A phenylalanine on a helix of the target, an HPt domain-containing protein from Pedobacter, marks this binding site: three aromatic side chains of the starting nanobody gather around it. All structures and outcomes here are computed rather than measured.

Target: MPQPNSYTAPEYEYIDLSYIETLSNGDLAFEKEIVEIFIDQILEDLHLLNTNFNEGNFNQLKQSAHYMLPSISILGLENKLKTELEALDTLDAPYKILKKHVHTITMVCQKARKEAISLVHTL

Starting binder: DVQLVESGGGLVQPGGSLRLSCAASGRGLIPIAMGWFRQAPGKEREFIGAIFEIGGYIYYALSEKGRFTISRDNSKNTLYLQMNSLRPEDTAVYYCAAFFVDGDTYPVSLYWGQGTLVTVSS

The predicted pose of the binder on its target:
């Protein structure tokens, strides 16, 4: 099927819009709103995650990782972070490995946020 | 085991109201989005609207604006669809659908209920 607006949807390295596009039925105002919510929410989520890790509050670290799953998942990031999220859920990894996973989650979410900001400007 | 069970369907007169419920059950479920779809005989499935966990955002398809209200109970286990000013063209099987993270399986999975029939006839 030809796409009449081929200029407007670059492929993103991190975010995946398929979930929201499945539900949006072409409503761009809806898509913009949910992406704007993600942009703000993911910063709060990352702050809590990193604070709990840095303070050694590992049960709270697990809980903060679960709390951010809706934010991560609405733009499909769980597919890139499965290993890291599973490690935080079980807390069955050495400290140095958990540190690496928290860093990876942070980096991926920050890059996804930059992509989301770019996307909002095209909507 | 995730299960979605719809209830509240039935026969209603034009201009009437009906409230559908969708009960979600399962262990360790983290909701991403929960929503309503419908399928009239011989037609494609139509999206009605959804609640998204992020931001508590509620989206309604443009065609349903103003007549239908989506809500969720405090436990986040039961989704509701309040339908007002019903018309014969609203006759359909209504389905609940949800994107959940199953805490054991990561990734997001889409689950469907079996549907509840709504018939609007004079």
């Amino acid at each position: 099927m030809p796409q009449p607006n081929s200029y407007t949807a670059p492929e993103y390295e991190y975010i995946d819009l398929s979930y929201i596009e499945t539900l949006s039925n072409g409503d761009l105002a809806f898509e913009k709103e949910i992406v704007e919510i993600f942009i703000d929410q993911i910063l709060e989520d990352l702050h809590l995650l990193n604070t709990n890790f840095n303070e050694g509050n590992f049960n709270q670290l697990k809980q903060s990782a679960h709390y951010m799953l809706p934010s991560i998942s609405i733009l499909g990031l769980e597919n890139k972070l499965k290993t890291e999220l599973e490690a935080l859920d079980t807390l069955d990894a050495p400290y140095k490995i958990l540190k690496k996973h928290v860093h990876t989650i942070t980096m991926v979410c920050q890059k996804a946020r930059k992509e989301a900001i770019s996307l909002v400007h095209t909507l | 085991d995730v299960q979605l069970v719809e209830s509240g369907g039935g026969l209603v007169q034009p201009g009437g109201s009906l409230r559908l419920s969708c009960a979600a059950s399962g262990r360790g479920l983290i909701p991403i989005a929960m929503g309503w779809f419908r399928q009239a005989p011989g037609k494609e499935r139509e999206f009605i609207g959804a609640i998204f966990e992020i931001g508590g955002y509620i989206y309604y398809a443009l065609s349903e604006k103003g007549r239908f209200t989506i809500s969720r109970d405090n436990s986040k286990n039961t989704l509701y669809l309040q339908m007002n000013s019903l018309r014969p063209e609203d006759t359909a099987v209504y389905y609940c659908a949800a994107f959940f993270v199953d805490g054991d399986t990561y990734p997001v999975s889409l689950y469907w209920g079996q549907g509840t029939l709504v018939t609007v006839s004079s």

That phenylalanine is target F30. Substitutions are always in the binder, and each mutant is compared with its parent, the best design so far.

## CDR1 and position 57

What do L29F, I30M, I32L and Y57P do together? L29 has no steady partner, I30 touches target L69 and P70, I32 meets P70, S73 and I74, and Y57 covers F30, E33, I34 and I37.

Prediction: Computed binding drops sharply, and the parent stays. No reliable pose emerges, so contacts cannot explain the loss.

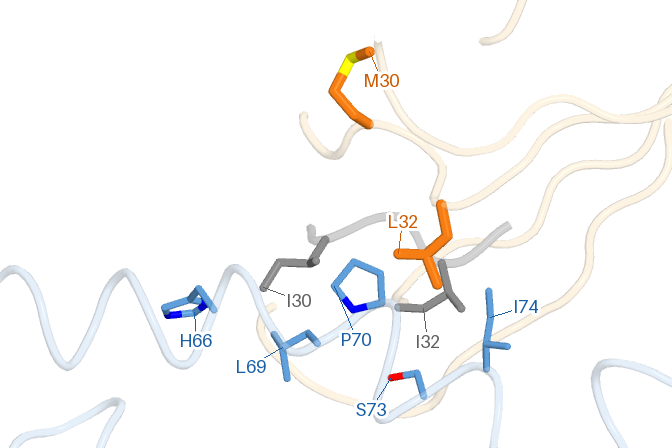
I32L and I30M near target L69, P70 and I74, with old side chains gray, new ones orange and target residues blue. Each close-up shows one of several predicted models, with close polar atoms joined by dashes; the description keeps to bonds found in a majority of the models.

## Positions 32 and 57

What about I32S, beside target P70, S73 and I74, with Y57I, on the F30 helix?

Prediction: The modelled interaction gets much weaker. The binder cannot be placed confidently; lost packing is only a guess.

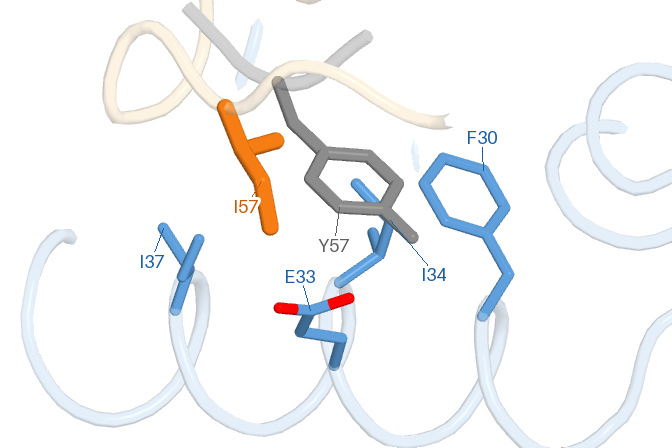
Y57I beside target F30, E33, I34 and I37.

## Two charges

G55 grazes target I37, and P107 grazes E78 and N79. How do G55R and P107D fare?

Prediction: The pair is predicted to boost binding and is carried forward. In CDR2, R55 lies along target I37, D40 and Q41, hydrogen-bonds to Q41 and forms a salt bridge with E44. In CDR3, D107 pairs with target K82. Complementary charges probably help, though neither substitution is tested alone.

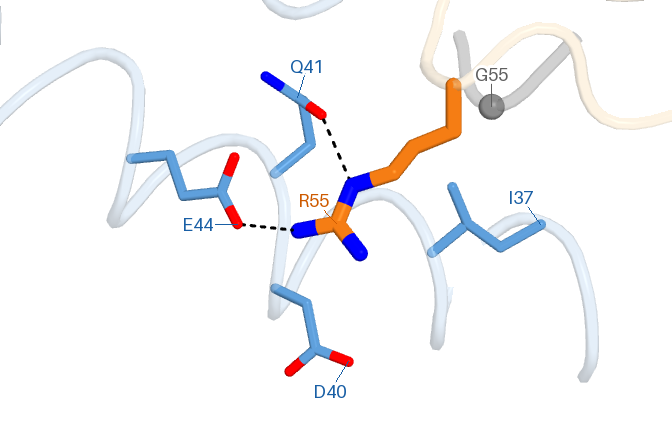
G55R beside target I37, D40, Q41 and E44.

## Position 101

V101 in CDR3 just reaches target L69 and S73. What does V101L do?

Prediction: Computed binding goes up, making this the parent. L101 rests against target L69 and E78. Its extra reach seems to outweigh a lost hydrogen bond between binder Y106 and target D89.

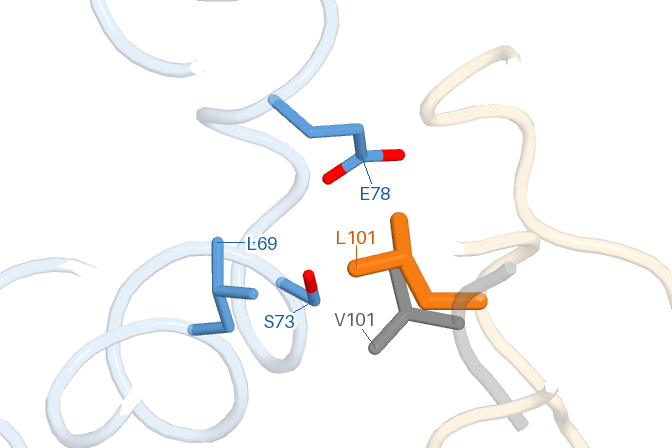
V101L beside target L69, S73 and E78.

## Across CDR2 and CDR3

What follows from R55M, Y59R, L101P and L110N? R55 engages target I37, Q41 and E44, Y59 meets D27 and F30, L101 meets L69 and E78, and L110 brushes T22.

Prediction: This mutant is predicted to bind far more weakly and has no dependable pose. Removing a salt bridge and constraining CDR3 with proline may both contribute.

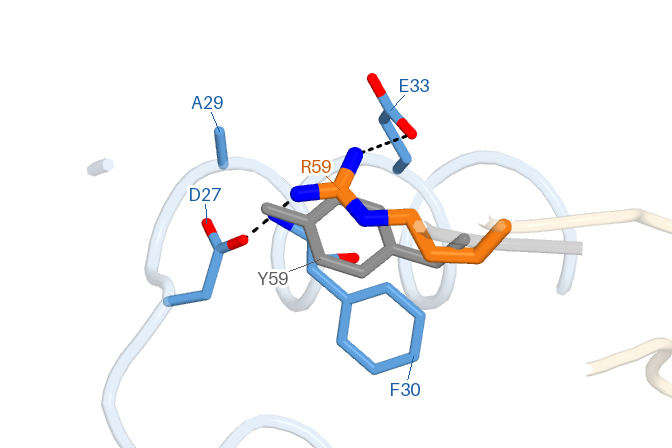
Y59R near target D27, F30 and E33.

## Smaller CDR3 side chains

Y106 spreads over target L69, K82, L85 and E86, while L110 skims T22. What happens with Y106T and L110G?

Prediction: Computed binding falls steeply. T106 retains only target L85, G110 grazes M1, and binder D104 sits near the like-charged target D89. Losing the broad ring plausibly matters.

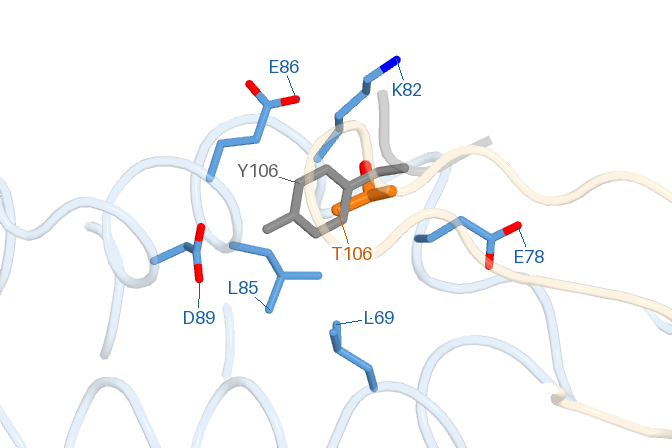
Y106T beside target L69, K82, L85 and E86.

## Position 55

R55 touches target I37, hydrogen-bonds to Q41 and pairs with E44. How does R55Y compare?

Prediction: The modelled interaction gets weaker. Y55 only brushes target I37 and Q41, suggesting that this acidic edge suits arginine's charge and flexible reach.

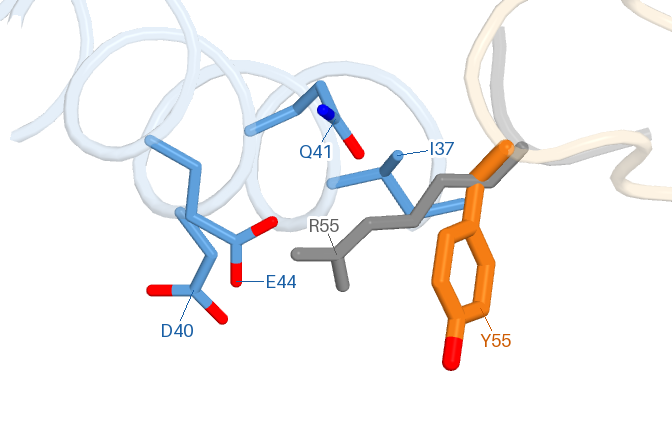
R55Y beside target I37, Q41 and E44.

## Polar substitutions

What do R55N, Y57D, Y59R and T105S change? R55 engages target I37, Q41 and E44, the tyrosines share F30 and hydrogen-bond to E33 and D27 respectively, and T105 grazes K82.

Prediction: The mutant comes out far behind in the prediction. N55 keeps only target I37, D57 hardly reaches it, and S105 changes little. R59 retains target F30 and pairs with E33, apparently too little to offset the lost packing and polar bonds.

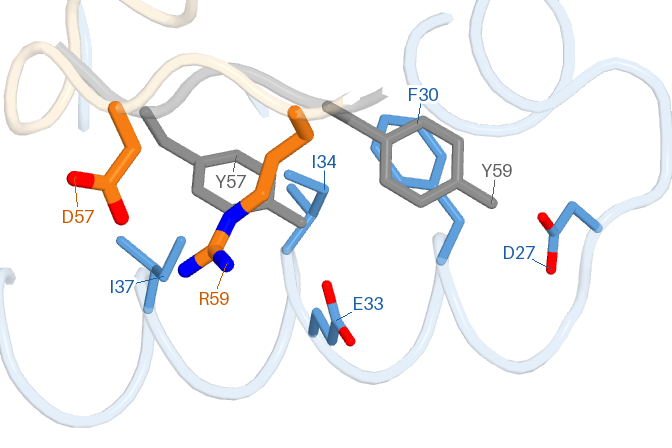
Y57D and Y59R near target D27, F30, E33 and I37.

## Hydrophobic swaps

I32 contacts target P70, S73 and I74, and F99 contacts Y19, T22 and L23. Do I32L and F99I make a difference?

Prediction: They are predicted to diminish binding. L32 keeps the same partners, but I99 loses target T22, and binder F47 and F52 leave target L23. Shape seems to matter as well as hydrophobicity.

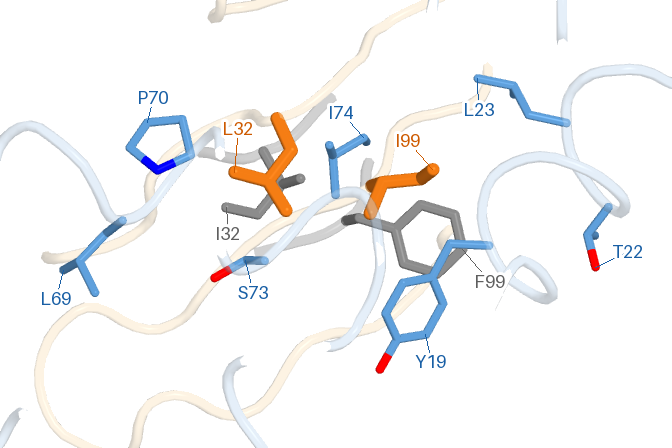
I32L and F99I near target Y19, L23, P70 and I74.

## Three tyrosines and position 32

How do I32V, Y57F, Y59I and Y106N fare? I32 lies by target P70, S73 and I74, Y57 and Y59 flank F30, and Y106 covers L69, K82, L85 and E86.

Prediction: Computed binding goes far down, with no trustworthy pose. Removing the hydroxyls that bond to target E33 and D27, along with two rings, could be responsible.

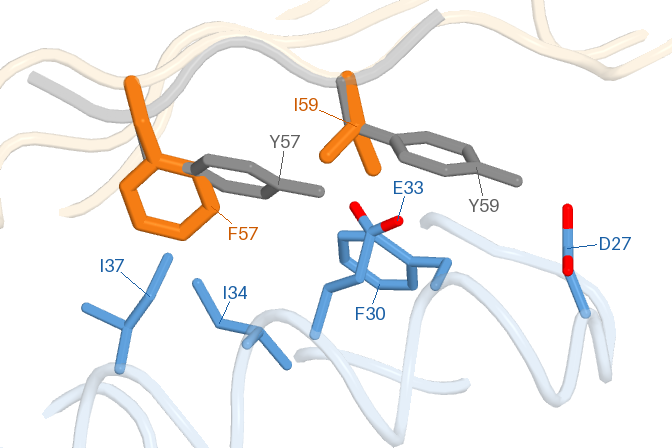
Y57F and Y59I, laid onto the parent's pose, near target D27, F30 and E33.

## Around target E78

What comes of Y57F, L101Y, Y106I and V108K? Y57 hydrogen-bonds to target E33, L101 and Y106 share L69, and V108 touches Y19 and E78.

Prediction: The mutant is predicted to bind more weakly. Y101 hydrogen-bonds to target E78, and K108 forms a salt bridge with it. However, F57 loses the bond to target E33 and I106 gives up K82 and L85, which may outweigh those gains.

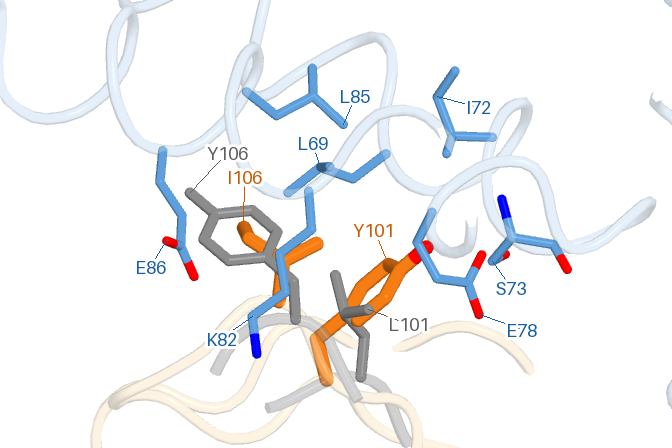
Y106I and L101Y near target L69, E78, K82 and E86.

## Positions 31 and 59

P31 grazes target P70, while Y59 leans on D27 and F30 and hydrogen-bonds to D27. What about P31A with Y59Q?

Prediction: The modelled interaction weakens. A31 stays peripheral, and Q59 keeps the hydrogen bond and target F30 but packs less against D27. The missing ring or a looser CDR1 might explain it.

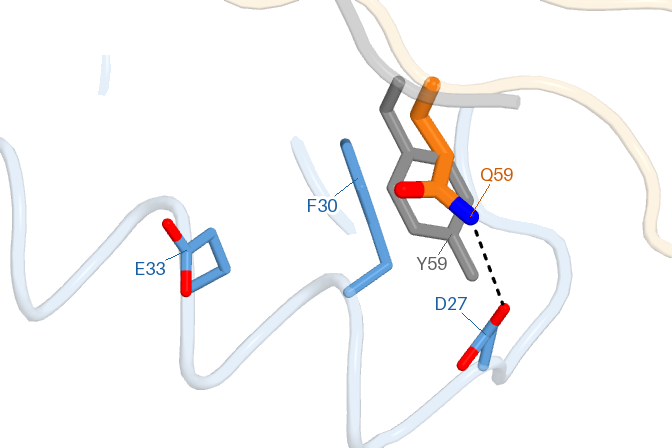
Y59Q beside target D27, F30 and E33.

## Redistributing arginine

What do I54R, R55F, F99R and Y106R do? I54 nestles among target I37, F38, Q41 and S71, R55 pairs with E44, F99 meets Y19, T22 and L23, and Y106 spans L69 and the K82 helix.

Prediction: Computed binding drops greatly, and the pose changes. R54 and F55 move to target Y19, R99 pairs with D27, and R106 has no steady partner. The original packing sites probably accommodate these charges poorly.

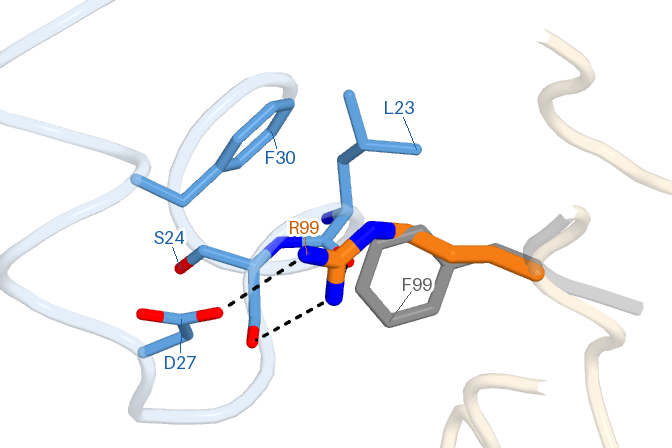
F99R near target L23, D27 and F30, with the parent laid onto the new pose.

## Rings and aliphatic chains

How do F52I, Y57H, G103L and L110F compare? F52 touches target L23, F30, I34 and I74, Y57 covers F30, E33, I34 and I37, G103 has no steady contact, and L110 skims T22.

Prediction: This mutant comes out ahead in the prediction and becomes the parent. I52 keeps target F30 and I34, while H57 keeps I37 and the E33 hydrogen bond. L103 reaches target H66, F110 settles on T22, and binder F47 and A50 gain target F30. Broader CDR3 packing may contribute, but no substitution is isolated.

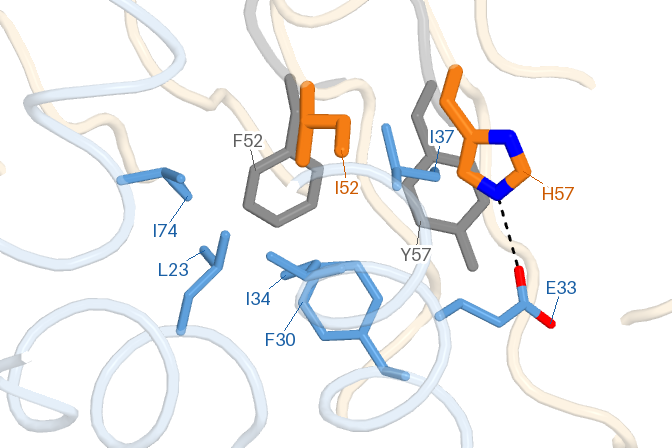
F52I and Y57H near target F30, E33, I34 and I37.

## CDR1 and CDR3

What happens with L29F, I30M, D104G and V108R? L29 lacks a steady partner, I30 now touches target H66, D104 grazes E86, and V108 meets Y19 and E78.

Prediction: The modelled interaction gets stronger, and all four are kept. R108 forms salt bridges with target D16 and E78 and hydrogen-bonds to Y19 and the S73 backbone. M30 spans target H66, L69 and P70, while F29 and G104 make no lasting contact. Charge pairing and wider packing are plausible contributors.

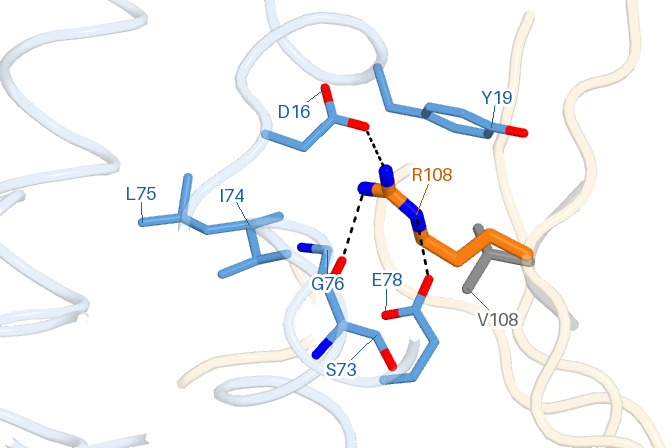
V108R beside target D16, Y19, S73 and E78.

## Either side of target F30

I52 sits against target F30, I34 and I74, and Y59 against D27, A29, F30 and E33. What do I52R and Y59I do?

Prediction: They are predicted to diminish binding severely. No convincing pose is found, though a charge in a hydrophobic patch and the loss of tyrosine's hydrogen bond are reasonable suspects.

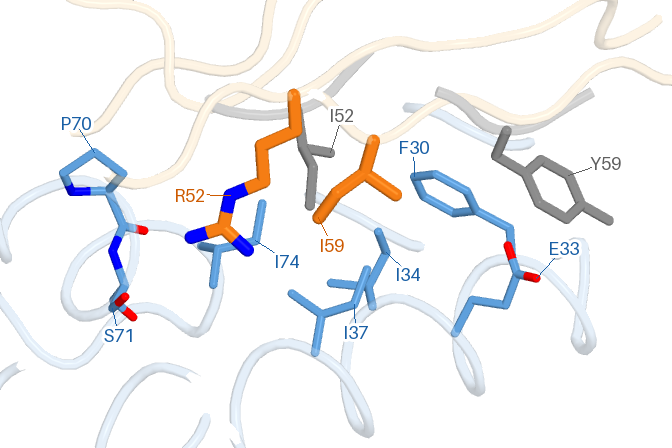
Y59I and I52R, laid onto the parent's pose, near target F30, I34 and I74.

## Position 54

I54 fits among target I37, Q41, P70, S71 and I74. How does I54F fare?

Prediction: It is predicted to bind much more weakly. F54 trades target Q41 for F38, and binder R55 also stops packing against Q41. The ring may be too bulky to fit without shifting its neighbors.

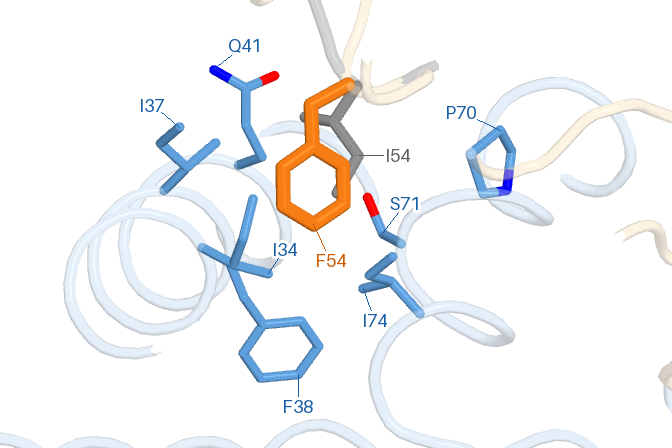
I54F among target I37, F38, Q41, S71 and I74.

## Position 54 with CDR3

What about I54Y, L101V, D107Q and F110S? I54 occupies that same pocket, L101 touches target L69, S73 and E78, D107 pairs with K82, and F110 covers P4, Y19, T22 and L23.

Prediction: Computed binding goes down heavily, so the parent stays. Y54 hydrogen-bonds to target S71 but loses I37 and I74. V101 keeps only target S73, Q107 loses the salt bridge, and S110 merely brushes Y19. These losses probably add up.

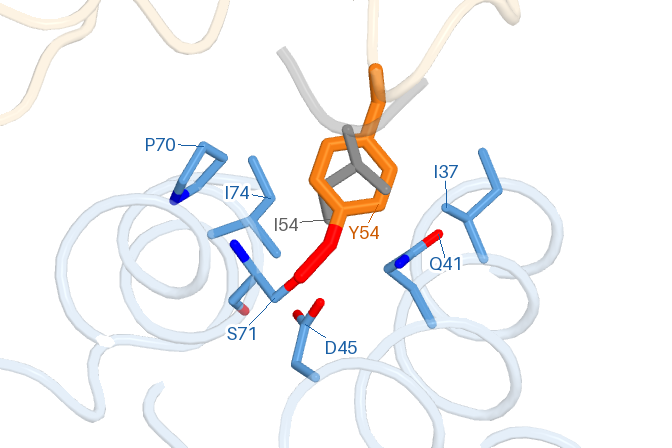
I54Y among target I37, Q41, P70 and S71.

## What does this target want?

The best design is predicted to bind far more tightly than the start. It carries L29F, I30M, F52I, G55R, Y57H, V101L, G103L, D104G, P107D, V108R and L110F.

Its sequence: DVQLVESGGGLVQPGGSLRLSCAASGRGFMPIAMGWFRQAPGKEREFIGAIIEIRGHIYYALSEKGRFTISRDNSKNTLYLQMNSLRPEDTAVYYCAAFFLDLGTYDRSFYWGQGTLVTVSS

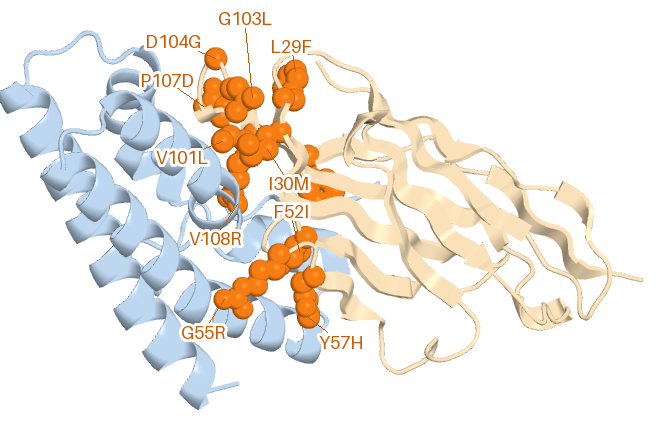
The final complex, with the target pale blue, the binder pale orange and side chains that differ from the start as orange spheres.

The predictions favor a closely fitted hydrophobic center ringed by complementary charges. Single substitutions give the clearest evidence: isoleucine at binder position 54 between target I37 and I74, arginine at 55 facing Q41 and E44, and leucine at 101 against L69.

Grouped substitutions suggest the rest. Around target F30, the predictions favor a hydrophobic binder residue at 52, tyrosine or histidine at 57 to bond with E33, and tyrosine at 59. In CDR3, they favor rings at 99 and 110 near target Y19, tyrosine at 106, aspartate at 107 for target K82, and arginine at 108 for target D16 and E78. They argue against rings at 54, charges in the hydrophobic center, and trading broad aromatic contacts for small polar side chains.